A binder at this site faces a mixed surface, where aspartates and arginines lie among prolines, small nonpolar patches and exposed backbone. Covering it means displacing water from polar groups, a cost that the new interface has to repay. The target is the molybdopterin synthase sulfur carrier subunit from Alphaproteobacteria, and the binder is an antibody Fv.

Target sequence: MKLVYFASVREAIGLSSEEFDVPQDACTVGDLVVRISARSEDHARALHDLPRLRFALDQNMATADTPLLGAQELAIFPPVTGG

Starting design: VH: EVQLVESGGGLVQPGGSLRLSCAASGFTFRFSYMNWVRQAPGKGLEWVGEIKLKLNSKTTHYAESVKGRFTISRDDSKNSLYLQMNSLKTEDTAVYYCARIDDTYENPFLSGGGFDPWGQGTTVTVSS VL: DIVMTQTPLSLSVTPGQPASISCKSSQSLLNEKGGTTLNWVLQKPGQSPQRLIYEVSKRDSGVPDRFSGSGSGTDFTLKISRVEAEDVGVYYCMQLVSLTTFGQGTKLEIK

A model of the two together, with the target as the first chain:
Amino acid sequence: MKLVYFASVREAIGLSSEEFDVPQDACTVGDLVVRISARSEDHARALHDLPRLRFALDQNMATADTPLLGAQELAIFPPVTGG
Amino acid sequence: EVQLVESGGGLVQPGGSLRLSCAASGFTFRFSYMNWVRQAPGKGLEWVGEIKLKLNSKTTHYAESVKGRFTISRDDSKNSLYLQMNSLKTEDTAVYYCARIDDTYENPFLSGGGFDPWGQGTTVTVSS
Amino acid sequence: DIVMTQTPLSLSVTPGQPASISCKSSQSLLNEKGGTTLNWVLQKPGQSPQRLIYEVSKRDSGVPDRFSGSGSGTDFTLKISRVEAEDVGVYYCMQLVSLTTFGQGTKLEIK
């Protein structure tokens, strides 16, 4: 799956995008984010406030409880108003 | 529907202990920060404490008035939040509410949400 | 702790007249991410508290447009353009910038 980072999330991680192998036991967007956050200290700091993150899954707005179901791209970003 | 239901309130003597429960439904509990808030009879709202997610090691923070005496925990497999109250004092007499931080919306323009929903409350009376 | 101070603590209003409630914080509510986490909560008689306004000025679902929030920094205001009987209750401001604290509450009554 391709991960795409925007705004303060991109700045904190230091990458605009990366490839990530989706674990078989990650069912929802939020489950995947927990696994991404374990990748490095930068990922952990960028993603620790999960309820304040915003998501798009294959360019459709999603939440942490949205099923992954074969999606190819996950975008992760802060609230648009700078939250 | 999103629901929070508190239980476990009752009458207890000073120095006693009581454990409150909050059952959650209609949302993904494991992705929500949870809080306890109390209201003494005829008084305003007082924040008691918070618990964060498993990804945050379930870190807790407490109001100074209860620190060291109260413990918040959560069981994500049971969609349940708990408040263990020890060394109870008469000033702990209140209605106790659990509340969710509502920051997990589908609308990308929302930020800084507050407590929504609140439970209906459970009453704790600490009296000789 | 951030202290939240509401004025007035009690307000008696003739139906159809406006009402205004002030909330002042002991320090700026601008969080490190540039947002302002100031909420207004209403507790109607005999009910649980309910969210009314979030992020200073955004009405929760089902809240009438006669309610409006404004302010910045340390000074915030809730206004009701035309008070109705169903608006009775206690209004609290609250912050979520550093832990959580509530104002003392403002009791709104109908004259």
């Amino acid at each position: 799956m391709k991960l795409v980072y925007f705004a303060s999330v991109r700045e904190a991680i230091g990458l605009s995008s990366e490839e990530f192998d989706v674990p078989q036991d990650a069912c929802t967007v939020g489950d995947l984010v927990v696994r991404i956050s374990a990748r490095s200290e930068d990922h952990a700091r960028a993603l620790h406030d999960l309820p304040r993150l915003r998501f798009a899954l294959d360019q459709n707005m999603a939440t942490a409880d949205t099923p992954l179901l074969g999606a190819q791209e996950l975008a992760i970003f802060p609230p648009v108003t700078g939250g | 529907e999103v629901q929070l239901v508190e239980s476990g309130g009752g009458l207890v003597q000073p120095g006693g202990s009581l454990r409150l429960s909050c059952a959650a439904s209609g949302f993904t509990f494991r992705f929500s920060y949870m809080n306890w808030v109390r209201q003494a009879p005829g008084k305003g709202l007082e924040w008691v404490g918070e618990i964060k997610l498993k990804l945050n090691s379930k870190t807790t923070h407490y109001a100074e008035s209860v620190k060291g005496r109260f413990t918040i925990s959560r069981d994500d497999s049971k969609n349940s939040l708990y408040l263990q109250m020890n060394s109870l004092k008469t000033e702990d007499t209140a209605v106790y509410y659990c509340a969710r931080i509502d920051d997990t919306y589908e609308n990308p323009f929302l930020s800084g949400g507050g407590f929504d929903p609140w439970g209906q409350g459970t009453t704790v009376t600490v009296s000789s | 702790d951030i202290v939240m101070t509401q004025t007035p603590l009690s307000l008696s209003v003739t139906p159809g007249q406006p009402a205004s409630i002030s909330c002042k914080s002991s320090q700026s509510l601008l969080n490190e991410k540039g947002g302002t986490t100031l909420n207004w909560v209403l507790q109607k008689p005999g009910q649980s508290p309910q969210r009314l306004i979030y992020e200073v000025s955004k009405r929760d679902s089902g809240v009438p447009d006669r309610f409006s929030g404004s302010g910045s920094g340390t000074d915030f205001t809730l206004k009701i353009s035309r008070v109705e009987a169903e608006d009775v209750g206690v209004y609290y401001c609250m912050q979520l910038v550093s832990l959580t604290t509530f104002g003392q509450g403002t009791k709104l009554e109908i004259k």

All structures and binding outcomes here are predicted by computation, and none is measured. Binder residues carry H: (heavy chain) or L: (light chain), and unprefixed residues belong to the target. Numbering is sequential along each chain. Each candidate is compared with the parent sequence, the best design up to that point.

## Candidate 1

H:F31, in CDR-H1, rests against G30, D31, L50 and A64. What is the likely effect of H:F31Y?

Result: Likely a large loss in binding. The model gives no reliable pose, so the new contacts are unknown. The added hydroxyl may be hard to accommodate in this patch.

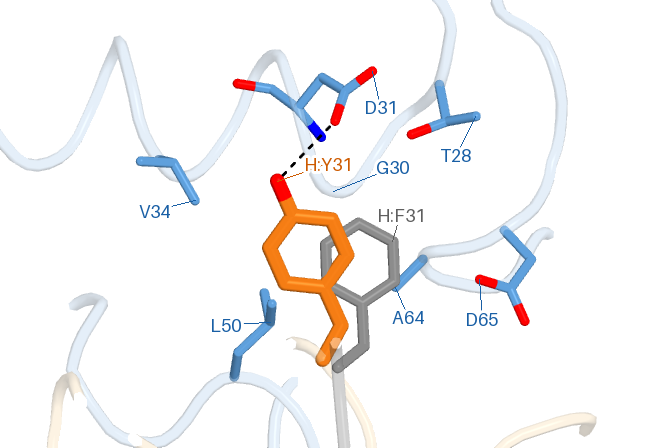
H:F31Y, with the old side chain gray, the new one orange, and target residues including G30, D31, L50 and A64 blue. Here and below, any dashes link polar atoms that lie close in one sampled model; the discussion ignores those that don't recur across predictions.

## Candidate 2

H:N56, in CDR-H2, hydrogen-bonds to the backbone of the target's H48. Where does H:N56L land relative to the parent sequence?

Result: Far below it in predicted binding, with no dependable pose. Leucine is similar in size, but its side chain cannot hydrogen-bond, which probably matters here.

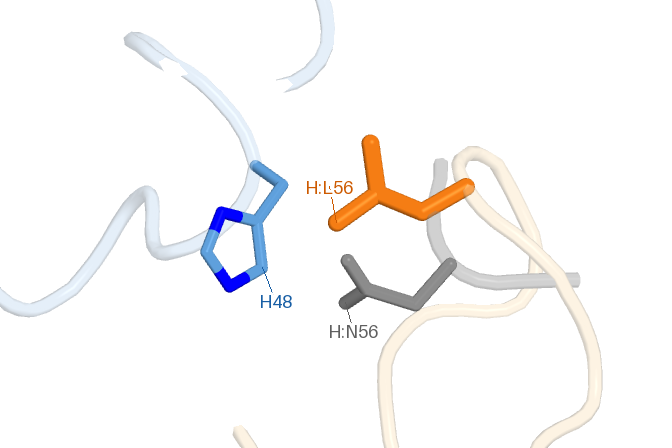
H:N56L overlaid on the parent pose, beside target H48.

## Candidate 3

H:N56Q lengthens the side chain that bonds to the H48 backbone while keeping its amide. For binding, is this an upgrade or a downgrade?

Result: A large predicted downgrade, and the binder's placement is uncertain. An amide alone seems insufficient, perhaps because the bond needs asparagine's exact reach.

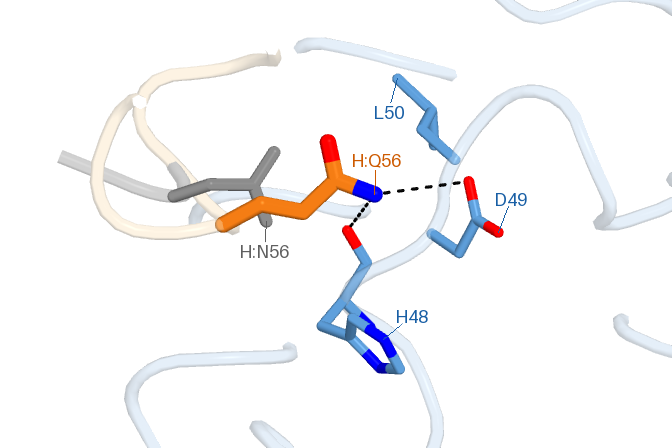
H:N56Q with target H48, D49 and L50.

## Candidate 4

H:Y33, in CDR-H1, hydrogen-bonds to D49 and lies against D49 and P51. What does H:Y33W do to the interaction?

Result: It is predicted to loosen it greatly, and no convincing complex emerges. Tryptophan is bulkier and lacks the hydroxyl, so it may fail to reproduce tyrosine's fit.

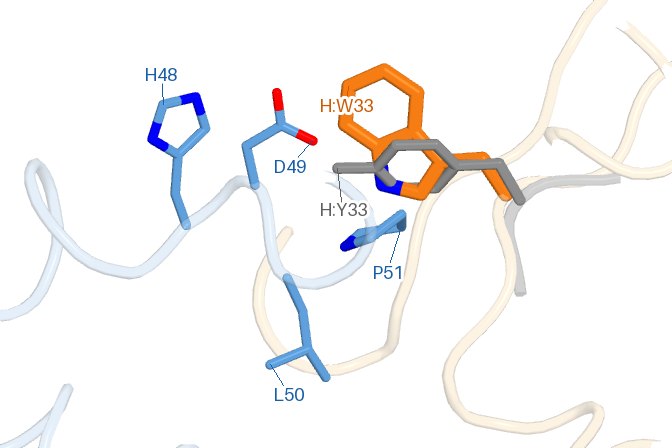
H:Y33W with target H48, D49, L50 and P51.

## Candidate 5

L:K33, in CDR-L1, only grazes D49. What is the likely effect of L:K33Y?

Result: Likely a large gain in binding. The tyrosine hydrogen-bonds to D49 and settles against R52, P78 and P79. Elsewhere, H:S111 gains a backbone hydrogen bond with R52, while H:Y33 stops packing against D49. The ring probably offers the prolines and arginine a broad surface that flexible lysine does not. This candidate becomes the parent sequence.

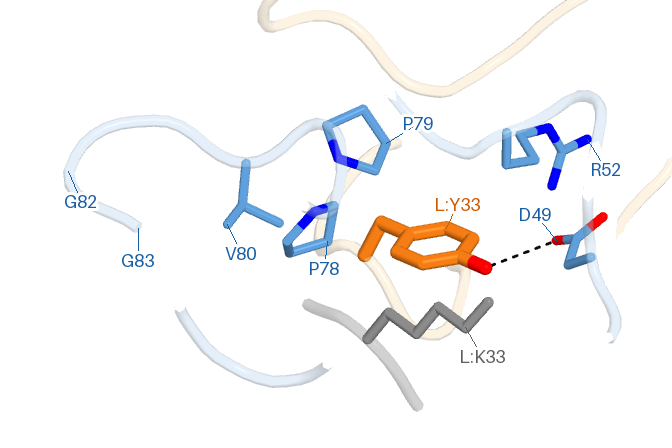
L:K33Y with target D49, R52, P78 and P79.

## Candidate 6

H:L55, in CDR-H2, nestles against V34, H48 and L50. Where does H:L55N land relative to the parent sequence?

Result: Far below it in the prediction, without a trustworthy pose. A polar amide is probably a poor partner for this largely nonpolar patch.

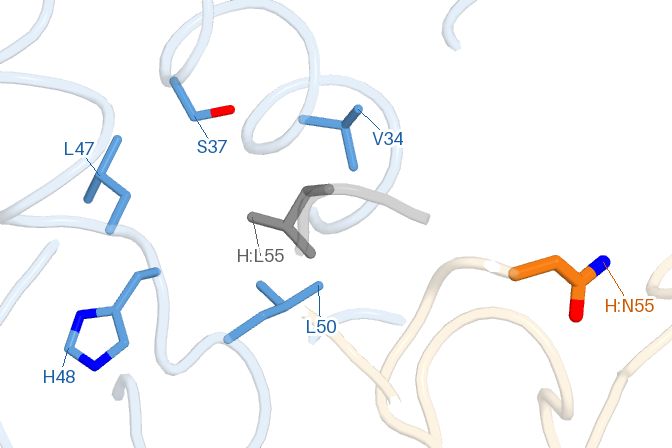
H:L55N overlaid on the parent pose, with target V34, H48 and L50.

## Candidate 7

H:F31L replaces the ring touching G30, D31, L50 and A64 with a branched aliphatic group. Is it an upgrade or a downgrade?

Result: A steep downgrade in computed binding, with the pose unresolved. Hydrophobicity alone appears insufficient, and the flat shape of the ring may matter.

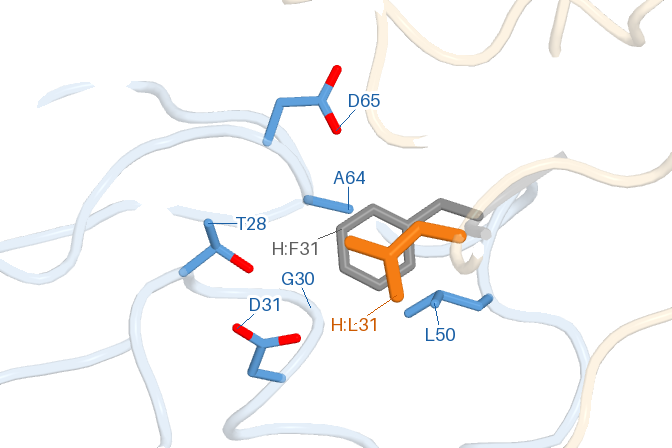
H:F31L with target G30, D31, L50 and A64.

## Candidate 8

In the parent sequence, H:Y33 hydrogen-bonds to D49 and leans on P51. What does H:Y33S do to the interaction?

Result: It is expected to loosen it sharply, and the model cannot place the binder reliably. Serine has a hydroxyl but neither the reach nor the ring. Taken with the tryptophan result, this suggests that the position needs ring and hydroxyl together.

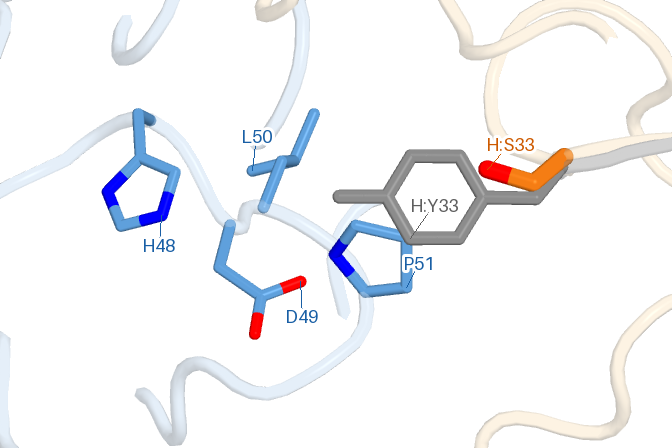
H:Y33S overlaid on the parent pose, with target D49 and P51.

## Candidate 9

H:L110, in CDR-H3, hydrogen-bonds through its backbone to R54. What is the likely effect of H:L110M?

Result: Likely no real change. Methionine keeps that bond, although H:L55 loses contact with L50 and H:P108 loses a backbone hydrogen bond to R54. The swap is probably tolerated because this position binds through its main chain. The mutation is not carried forward.

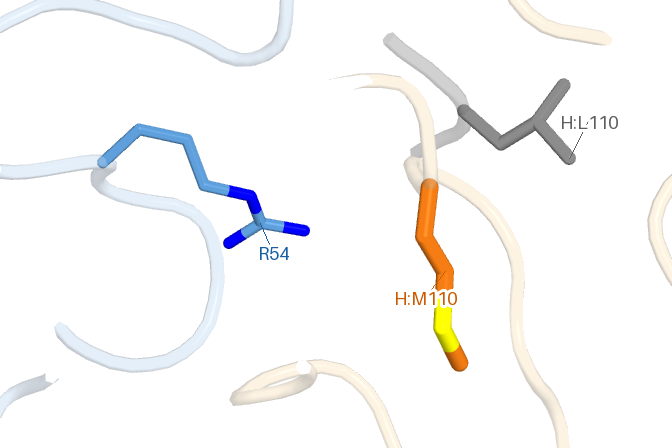
H:L110M with target R54.

## Candidate 10

H:F31V puts a small, beta-branched residue where phenylalanine meets G30, D31, L50 and A64. Where does it land relative to the parent sequence?

Result: Far below it in modelled binding, with no clear docking position. Valine is probably too short to span the surface that the ring covers.

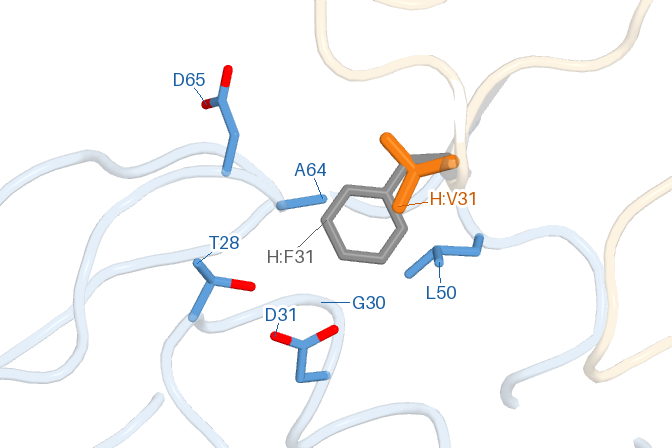
H:F31V overlaid on the parent pose, with target G30, D31, L50 and A64.

## Candidate 11

H:F31Y is now made in the parent sequence carrying L:K33Y, where H:F31 still contacts G30, D31, L50 and A64. Is it an upgrade or a downgrade?

Result: A predicted downgrade. Tyrosine hydrogen-bonds to the target's T28 and to both side chain and backbone of D31, and it touches G30, L50, A64 and D65. H:P108 trades its backbone bond with R54 for one with V80, and H:F109 reaches G83. These added contacts do not explain the loss, though the new bonds may fail to repay stripping water from the hydroxyl.

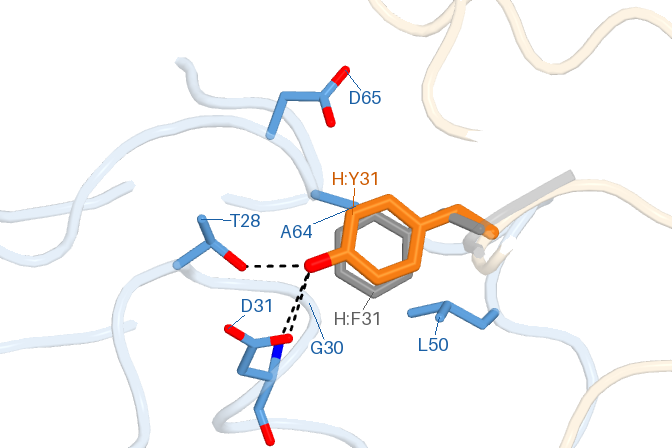
H:F31Y with target T28, G30, D31, L50, A64 and D65.

## Candidate 12

H:L53, in CDR-H2, sits against L50 and P51. What does H:L53M do to the interaction?

Result: It loosens the modelled interaction greatly. Methionine keeps L50 but loses P51. Also gone are the H:L55 contact with L50, the H:D103 salt bridge with R52 and the H:P108 backbone bond to R54. Leucine's branched shape may help seat the surrounding loops.

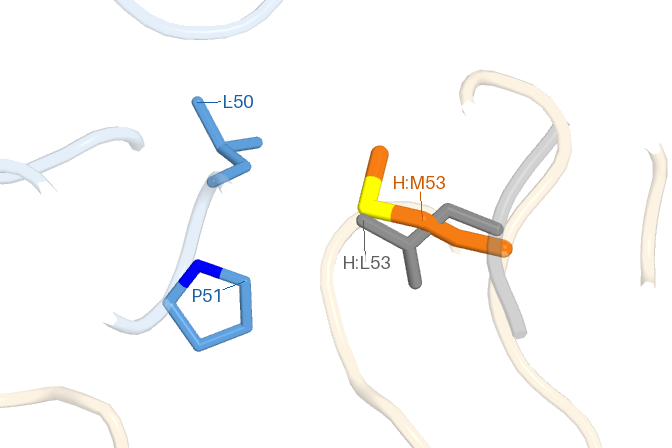
H:L53M with target L50 and P51.

## Candidate 13

H:N56G puts flexible glycine in place of the asparagine that bonds to the H48 backbone. What is the likely effect?

Result: Likely a large loss in binding, with no well-defined complex. Since leucine and glutamine also fare badly, a short, precisely placed amide seems to be what counts.

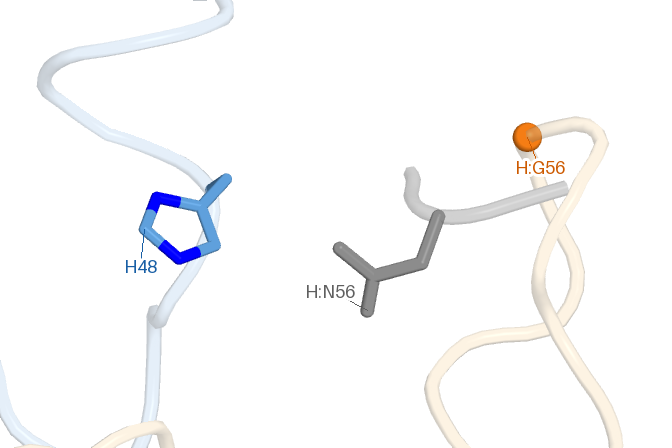
H:N56G overlaid on the parent pose, beside target H48.

## Candidate 14

H:G113, in CDR-H3, makes no consistent contact with the target. Where does H:G113W land relative to the parent sequence?

Result: Above it in predicted binding. The indole lies against P51 and R52, and H:D103 switches its salt bridge from R52 to R54. H:L53 loses contact with L50, and H:S111 loses its backbone bond with R52. The newly covered surface presumably outweighs these losses. The mutation joins L:K33Y in the parent sequence.

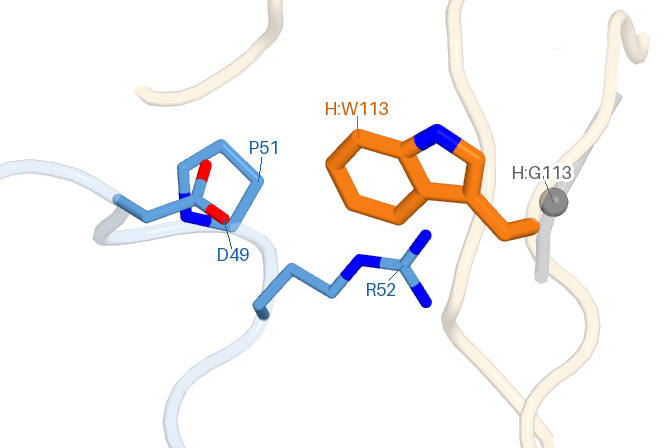
H:G113W with target D49, P51 and R52.

## Candidate 15

H:F31R brings a positive charge to the position contacting G30, D31, L50 and A64. Is it an upgrade or a downgrade?

Result: A large downgrade in expected binding, and no pose is credible. Any attraction to D31 apparently cannot make up for losing the nonpolar ring.

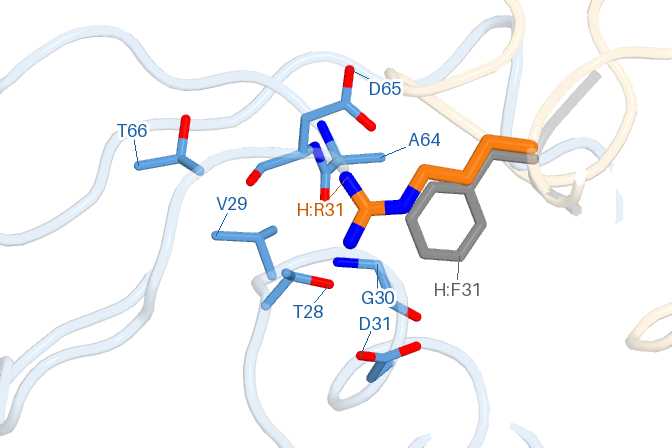
H:F31R overlaid on the parent pose, with target G30, D31, A64 and D65.

## Candidate 16

L:T37, in CDR-L1, makes only glancing contact with R52. What does L:T37D do to the interaction?

Result: It is predicted to tighten it. The aspartate forms a salt bridge with R52, although L:Y33 loses its hydrogen bond to D49. The gain plausibly comes from giving R52 a charged partner again, now that H:D103 pairs with R54. The mutation is carried into the parent sequence.

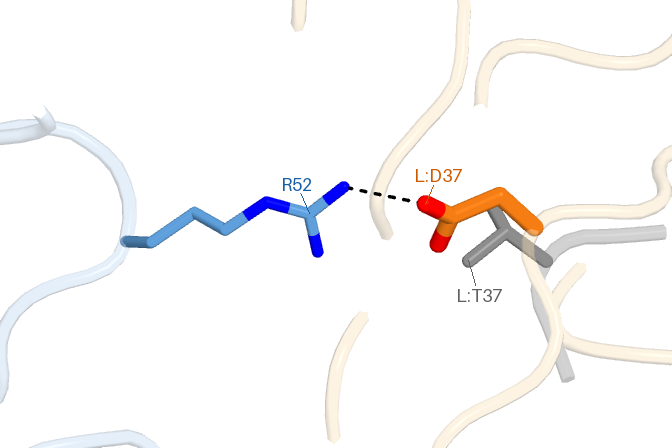
L:T37D with target R52.

## Candidate 17

L:G35, in CDR-L1, just brushes T81. What is the likely effect of L:G35L?

Result: Likely no real change. Leucine contacts P79 and T81, and H:S111 gains a hydrogen bond to R52. The contacts leave it unclear why no benefit follows. The parent sequence keeps its glycine.

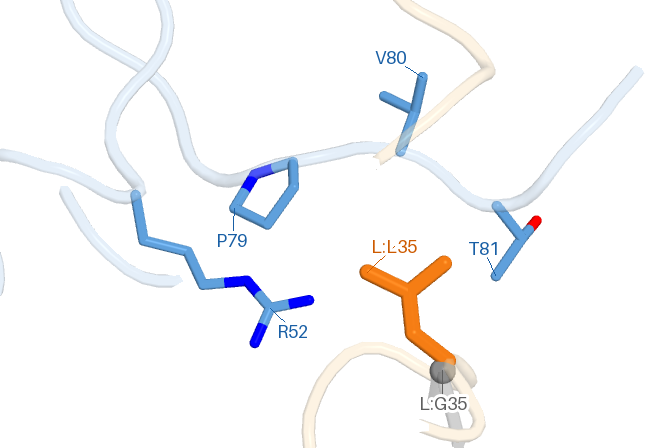
L:G35L with target R52, P79, V80 and T81.

## What the predictions favor

The best design is H:G113W/L:K33Y/L:T37D. Its predicted binding is far better than that of the starting design, and its interface is modelled with confidence.

Final sequence: VH: EVQLVESGGGLVQPGGSLRLSCAASGFTFRFSYMNWVRQAPGKGLEWVGEIKLKLNSKTTHYAESVKGRFTISRDDSKNSLYLQMNSLKTEDTAVYYCARIDDTYENPFLSGWGFDPWGQGTTVTVSS VL: DIVMTQTPLSLSVTPGQPASISCKSSQSLLNEYGGTDLNWVLQKPGQSPQRLIYEVSKRDSGVPDRFSGSGSGTDFTLKISRVEAEDVGVYYCMQLVSLTTFGQGTKLEIK

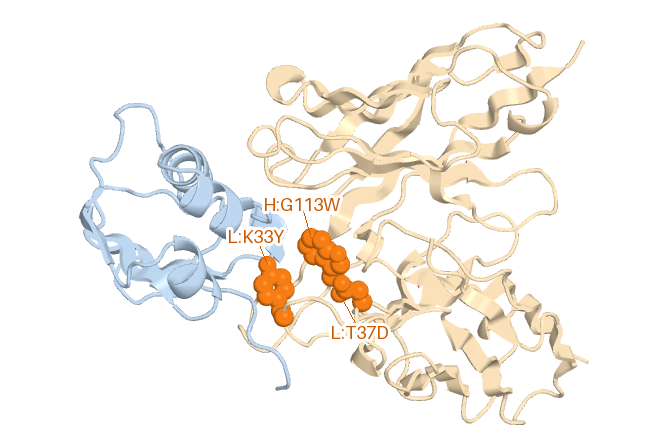
The whole final complex, with the target pale blue, the binder pale orange and the side chains changed from the start as orange spheres.

In CDR-H1 and CDR-H2, the predictions favor a close match of shape. That means phenylalanine at H:31, tyrosine at H:33 for D49 and P51, leucines at H:53 and H:55 for the nonpolar surface around V34, L50 and P51, and asparagine at H:56 for the H48 backbone. Avoid shrinking the aromatics, adding polarity at H:31 or H:55, and assuming that a conservative swap is safe at any of these positions.

Around P51, R52, P78 and P79, they favor broad aromatic side chains, supplied by L:Y33 and H:W113. They also favor paired charges: L:D37 meets R52, and the final model pairs H:D103 with R54 and H:R30 with D31, though those heavy-chain positions are untested. H:110 binds through its backbone and accepts leucine or methionine, while leucine at L:35 adds contact without a predicted gain.